# A nanobody against a Nonomuraea winged helix-turn-helix transcriptional regulator

Target sequence: MDIDPDGIRAPYLQLADTLRARIETGEFPPGRKVPSQTQLEEESGLSRNTVKKALDVLKSEGLLITAPGRGLFVTGPDNTSPT

Starting nanobody, numbered sequentially along the chain: QVQLVESGGGLVQAGGSLRLSCAASGRTDSVVLMGWFRQAPGKEREIVGAIFSRARLAYYADSVRGRVTISRDYAQNTVYLQMNSLKPEDTAVYYCAAQEPVTFLGKFGPSSFDYWGQGTQVTVSS

Predicted structure:
């Protein structure tokens, strides 16, 4: 994870940018699961609050949704996950 | 508060191409997803594809994969559906739809979309 804590852009916005780019490149297609908040904390070394702020940005953009009991997903069709 | 108007439907021969347009007006700054749906006679309304307002990302249903492209005006007030290699089974009413981020249903089903156009008929003759 390539976050510059000394840069002009806040770390949570840099994380949001990184995750959006991973989605745009097809690492996580529409309807597919993305790393959990905990996994993103481990990958980035950022605090829980900072990671939550980054995820909230992507949710406000309509790119991510929380599926209760199932995790965090890219917005997409209902039946993209294996049963 | 958002109005959607489709145009560009009509009669086309199998193998042909058609471009549909969706003009959005009103308070469009809250729209995060625009999509195209279709409904053939006797069938349920199904997604054709969708494009995100704040990401370079589009989705296409398997039934049209490789034959359609969704694009938008850079101002994001008009969305296009380019359809190529049309088949008689593509005959349907095509609807433009838009989604705001508030719904927890953040899915590509019809119930997740807040605004709808009135539809435009596409007929593909064999």
């Amino acid at each position: 994870m390539d976050i510059d804590p000394d840069g002009i852009r806040a770390p949570y916005l840099q994380l949001a940018d990184t995750l959006r780019a991973r989605i745009e490149t097809g690492e996580f297609p529409p309807g597919r699961k993305v790393p959990s908040q905990t996994q993103l904390e481990e990958e980035s070394g950022l605090s829980r609050n900072t990671v939550k702020k980054a995820l909230d940005v992507l949710k406000s953009e309509g790119l991510l949704i929380t599926a209760p009991g199932r995790g965090l997903f890219v917005t997409g069709p209902d039946n993209t996950s294996p049963t | 508060q958002v109005q959607l108007v489709e145009s560009g439907g009509g009669l086309v021969q199998a193998g042909g191409s058609l471009r549909l347009s969706c003009a959005a007006s009103g308070r469009t700054d809250s729209v995060v997803l625009m999509g195209w749906f279709r409904q053939a006679p006797g069938k349920e309304r199904e997604i054709v594809g969708a494009i995100f307002s704040r990401a370079r990302l589009a989705y296409y249903a398997d039934s049209v994969r490789g034959r359609v492209t969704i694009s938008r005006d850079y101002a994001q007030n008009t969305v296009y559906l380019q359809m190529n290699s049309l088949k008689p089974e593509d005959t349907a009413v095509y609807y433009c739809a838009a989604q705001e981020p508030v719904t927890f249903l953040g899915k590509f089903g019809p119930s997740s979309f807040d605004y709808w156009g009135q539809g435009t008929q596409v007929t593909v003759s064999s």

All structures and binding changes here are computed predictions, and none has been confirmed by measurement.

## The CDR3 and CDR2 loops

Would I regret ordering Lys107Asp/Phe108Thr in the nanobody?

Probably; predicted binding is far worse than for the starting nanobody, which is the reference until a design improves on it. In CDR3, Phe108 rests against target Pro30, Thr75, Gly76 and Pro77, while Lys107 only brushes target Thr75, Gly76 and Asp78. The variant cannot be placed reliably. Threonine may cover too little of this surface, or aspartate may repel target Asp78.

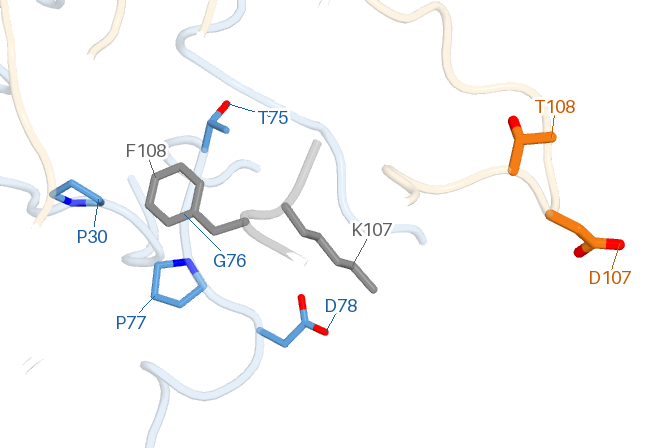
Lys107Asp/Phe108Thr is overlaid on the reference pose near target Pro30 and Thr75 to Asp78, with old side chains gray, new ones orange and target residues blue. In every panel, a dashed line is a polar contact in that particular model; only those that persist from model to model count as bonds in the text.

Is Phe52Ile/Arg54Gly an improvement or a regression?

A large predicted regression. In CDR2, Phe52 lies against target Leu63 and Thr75, and Arg54 against target Glu61. No dependable binding arrangement emerges for the variant. Losing either the broad ring or the positive charge beside a glutamate could explain this.

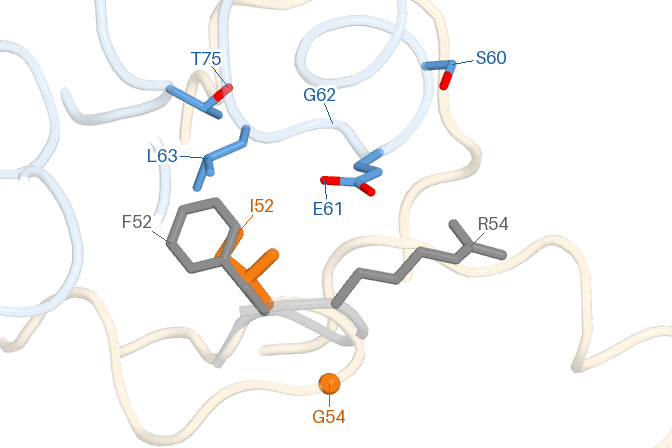
Phe52Ile/Arg54Gly is overlaid on the reference pose near target Glu61, Leu63 and Thr75.

How would Leu105Glu/Lys107Gly change the interaction?

It is predicted to strengthen it, and this design becomes the reference. Leu105 has no consistent partner, whereas Glu105 reaches target Pro68. Gly107, like the lysine, only grazes the target, and nanobody Pro101 gains contact with target Ser60. Glycine may let CDR3 settle differently, but neither replacement can be credited alone.

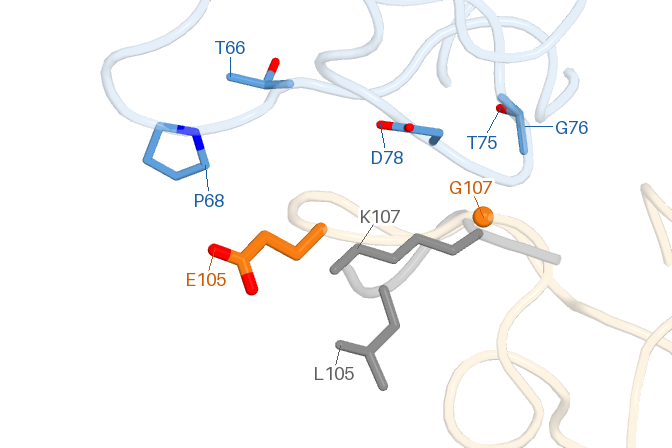
Leu105Glu/Lys107Gly is shown with target Thr66, Pro68, Thr75, Gly76 and Asp78.

Is Gln99His/Glu105Phe an order I would regret?

Probably; modelled binding falls sharply. Gln99 has no lasting target contact, while Glu105 meets Pro68 in a target loop. The variant's placement is uncertain. Phenylalanine often suits proline, but either new ring might disturb the shape of CDR3.

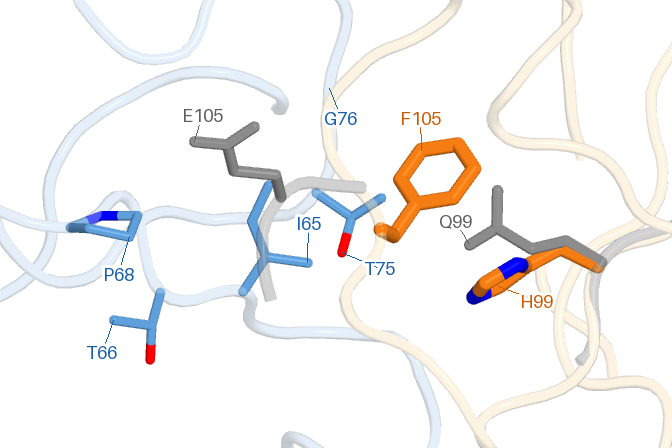
Gln99His/Glu105Phe is overlaid on the reference pose near target Ile65, Thr66 and Pro68.

Does Tyr59Phe/Phe104Tyr improve on the reference or fall behind it?

It improves predicted binding and becomes the reference, keeping Glu105 and Gly107. Tyr59 touches target Pro30 and Pro77, and Phe59 extends this to target Thr75 and Gly76, perhaps because a ring without a hydroxyl sits closer. Tyr104 gives up the faint contact of Phe104 with target Thr66.

Nanobody Tyr60 gains a backbone hydrogen bond to target Asn79, which nanobody Arg65 now also touches. Meanwhile, nanobody Pro101 leaves target Ser60, and nanobody Phe108 leaves target Pro30. The contacts point toward position 59, though its effect is not isolated.

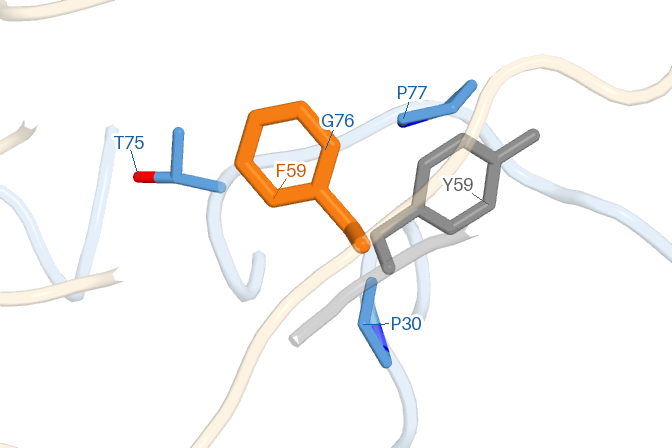
Tyr59Phe is shown with target Pro30, Thr75, Gly76 and Pro77.

## Around target Glu61 and Leu63

What would Arg54Lys/Gly106Lys do to the interaction?

It is expected to weaken it greatly. In the reference, Arg54 meets target Glu61 and makes a backbone hydrogen bond to target Arg20, while Gly106 skims target Ile65. The variant has no convincing fit. Lysine keeps arginine's charge but lacks its flat guanidinium group, and a long side chain at 106 may crowd CDR3.

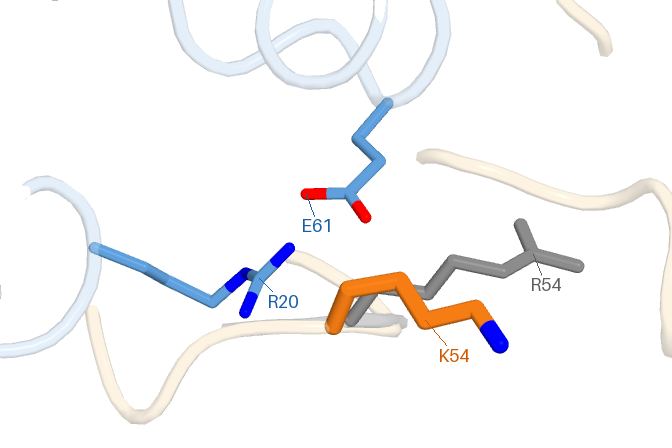
Arg54Lys is shown with target Arg20 and Glu61.

Would I be sorry to have ordered Phe52Met/Phe108Trp?

Probably; computed binding is much poorer. Phe52 covers target Gly62, Leu63 and Thr75, and Phe108 covers target Thr75 to Pro77. The new contacts cannot be assigned. Flexible methionine and bulky tryptophan are both hydrophobic, so shape seems to matter at one or both sites.

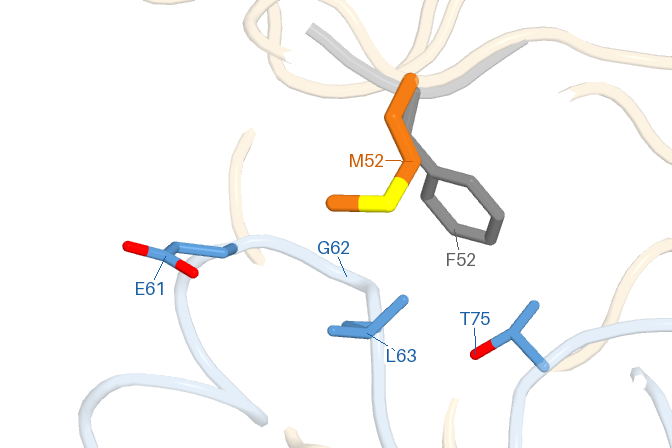
Phe52Met is overlaid on the reference pose near target Gly62, Leu63 and Thr75.

## The target's proline patch and helices

Is Phe59Tyr/Ser112Gly a step forward or back?

A large step back in predicted binding, with no trustworthy complex. Tyrosine restores a hydroxyl where Phe59 meets target Pro30 and Thr75 to Pro77. Ser112 has no stable target contact. This fits a preference for phenylalanine at 59, although Gly112 could also loosen CDR3.

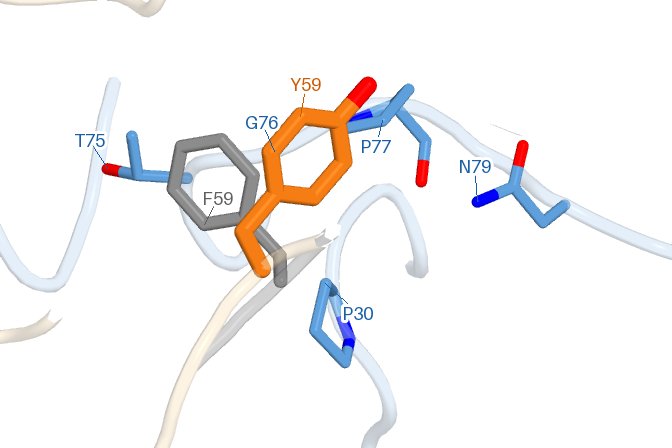
Phe59Tyr is overlaid on the reference pose near target Pro30, Pro77 and Asn79.

How would Ser30Gly/Arg54Lys affect binding?

It would weaken it substantially, by prediction. CDR1 position 30 has no regular partner before or after. Lys54 still meets target Glu61, but the backbone hydrogen bond to target Arg20 disappears. Positive charge alone may therefore be insufficient, though added flexibility from Gly30 could contribute.

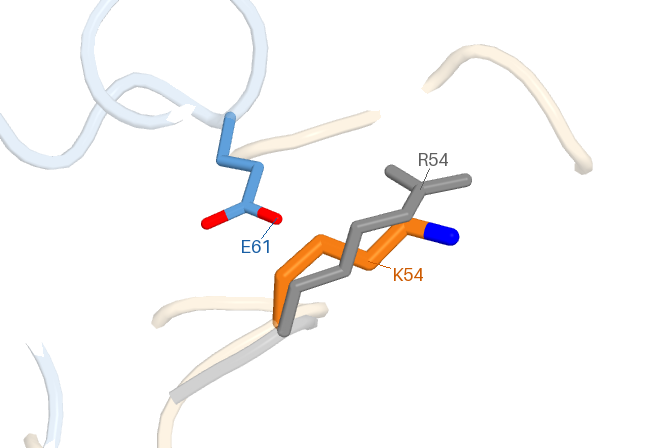
Arg54Lys is shown with target Glu61.

Would I regret choosing Arg56Asn/Phe59Leu?

Probably; predicted binding drops steeply, and the arrangement is unresolved. Arg56 lies along target Glu24 and forms a backbone hydrogen bond to it. Asparagine could keep such a bond but lacks arginine's reach and charge. Leucine lacks the flat face that Phe59 offers target Pro30 and Pro77.

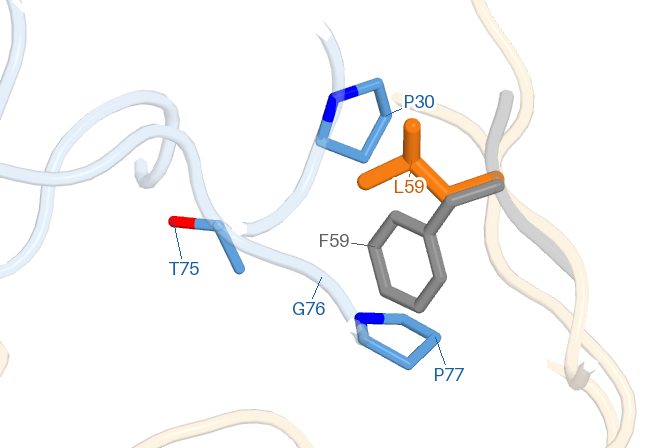
Phe59Leu is overlaid on the reference pose near target Pro30 and Thr75 to Pro77.

Is Ala55Gln/Phe108Ser better or worse than the reference?

Far worse in the prediction, which gives no clear placement. Ala55 nestles among target Arg20, Glu24 and Leu63, where glutamine may not fit. Serine at 108 also removes the ring lying along target Thr75 to Pro77.

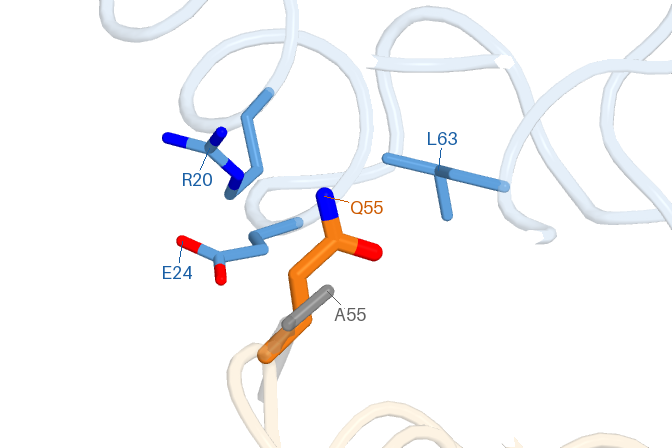
Ala55Gln is overlaid on the reference pose near target Arg20, Glu24 and Leu63.

How would Leu57Thr/Phe59Ser alter the interaction?

It is predicted to weaken it severely. Leu57 lightly touches target Ile23, Pro30, Leu63 and Val74, while Phe59 spans target Pro30 and Thr75 to Pro77. The variant's contacts are uncertain, but small polar side chains probably cover this largely nonpolar surface poorly.

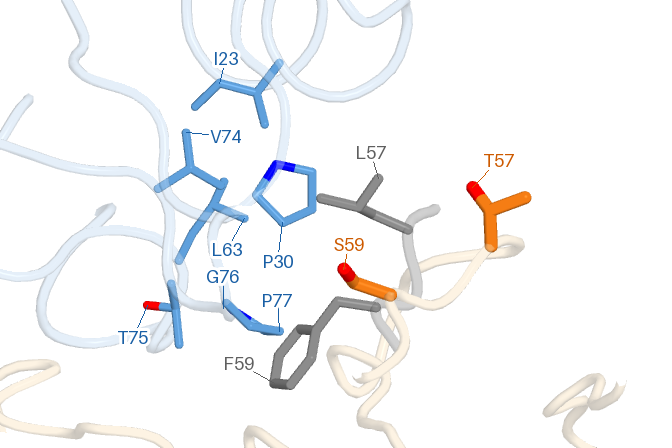
Leu57Thr/Phe59Ser is overlaid on the reference pose near target Ile23, Pro30, Leu63 and Val74 to Pro77.

Is Arg54Pro/Gly106Met something I would regret ordering?

Probably; expected binding is far weaker, with no reliable fit. Proline removes the charge beside target Glu61 and constrains the backbone that bonds to target Arg20. Methionine adds bulk where Gly106 passes target Ile65. Either could be responsible.

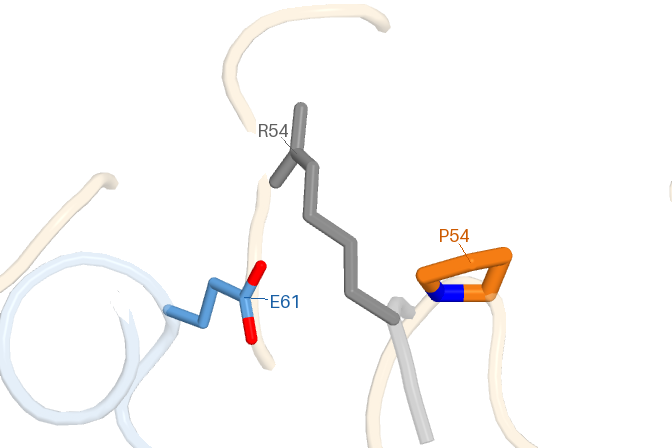
Arg54Pro is overlaid on the reference pose beside target Glu61.

## Around target Thr75 and Glu24

Is Phe52Val/Gln99His an improvement or a regression?

A large regression in modelled binding. Val52 keeps target Leu63 but loses target Gly62 and Thr75, and His99 loses glutamine's glancing contact with target Gly62.

The nanobody shifts, bringing its Leu33, Phe37 and Phe59 against target Thr75, Pro82 and Thr80, respectively. Its backbone hydrogen bonds to target Arg20 and Asn79 vanish, as does the contact of its Arg65 with target Asn79. The new contacts apparently do not make up for the old.

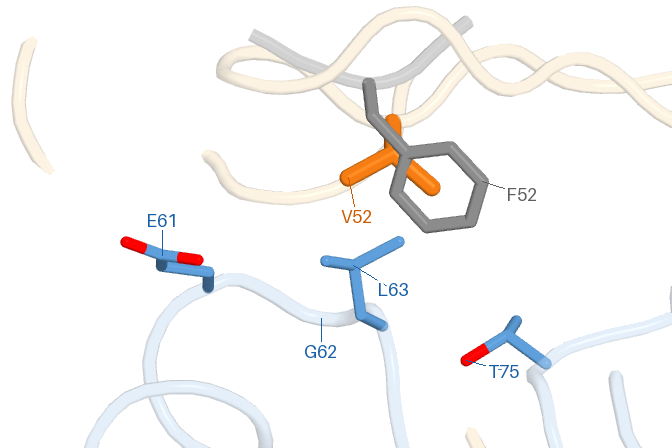
Phe52Val is shown with target Glu61, Gly62, Leu63 and Thr75.

What would Phe59Gly/Phe108Ile do to binding?

It is expected to weaken it greatly, and the complex is poorly defined. Both reference rings lie along target Thr75 to Pro77, with Phe59 also reaching target Pro30. Glycine has no side chain and isoleucine is branched, so this loop probably loses much of its flat covering.

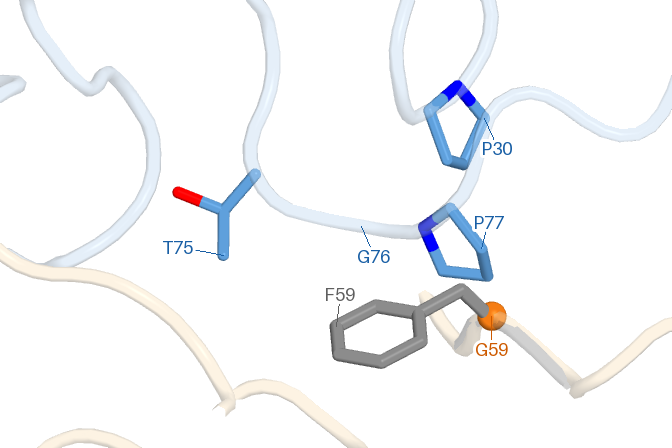
Phe59Gly is overlaid on the reference pose near target Pro30 and Thr75 to Pro77.

Would I regret an order for Ala55Met/Arg56Met?

Probably; computed binding is much worse, with no settled orientation. Methionine may overfill the space Ala55 occupies by target Arg20, Glu24 and Leu63. At 56 it keeps a long side chain but removes the positive charge beside target Glu24.

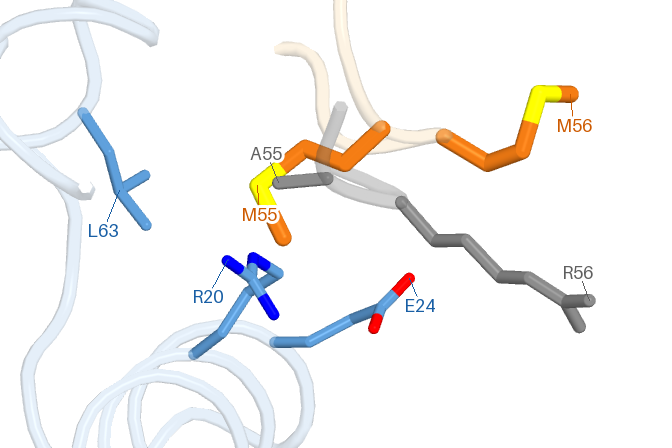
Ala55Met/Arg56Met is overlaid on the reference pose near target Arg20, Glu24 and Leu63.

Does Phe52Ile/Gly106Ser gain or lose against the reference?

It loses heavily in predicted binding, and its contacts cannot be established. Isoleucine may fail to bridge target Gly62, Leu63 and Thr75 as Phe52 does. Serine may also restrict the CDR3 backbone near target Ile65.

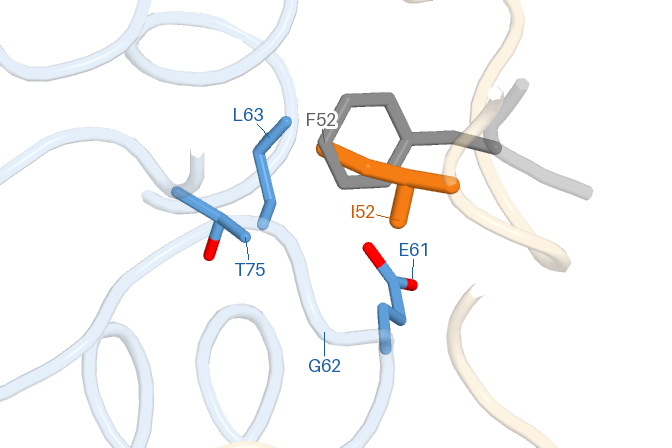
Phe52Ile is overlaid on the reference pose near target Gly62, Leu63 and Thr75.

## The whole interface

The best design carries Tyr59Phe/Phe104Tyr/Leu105Glu/Lys107Gly. It is predicted to bind far better than the start, with moderate confidence in the modelled interface.

Its sequence: QVQLVESGGGLVQAGGSLRLSCAASGRTDSVVLMGWFRQAPGKEREIVGAIFSRARLAFYADSVRGRVTISRDYAQNTVYLQMNSLKPEDTAVYYCAAQEPVTYEGGFGPSSFDYWGQGTQVTVSS

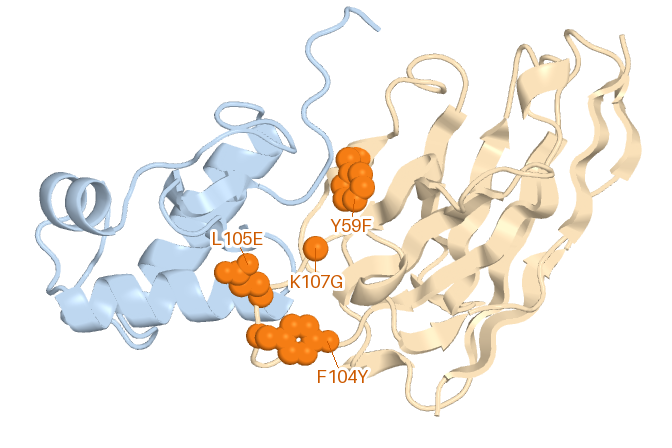
The final complex shows the target in pale blue and the nanobody in pale orange, with side chains that differ from the start as orange spheres.

The predictions favor phenylalanine at nanobody positions 52, 59 and 108. Phe52 covers target Gly62, Leu63 and Thr75, while Phe59 and Phe108 share the target loop from Thr75 to Pro77, with Phe59 reaching target Pro30.

Against the target helices, they favor nanobody Arg54 by target Glu61, a small Ala55, and Arg56 by target Glu24, with both arginines making backbone hydrogen bonds. Nanobody Val32 also meets target Glu61. In the framework, Tyr60 and Arg65 engage target Asn79, and Arg65 hydrogen-bonds to the backbone of target Ser81. In CDR3, Glu105 and Gly107 are favored together, with Gly106 retained.

Because replacements come in pairs, each single-position preference is an inference. With that caution, the predictions argue against changing the phenylalanines even to other hydrophobic residues, enlarging nanobody position 55 or 106, or replacing either CDR2 arginine, even with lysine at 54.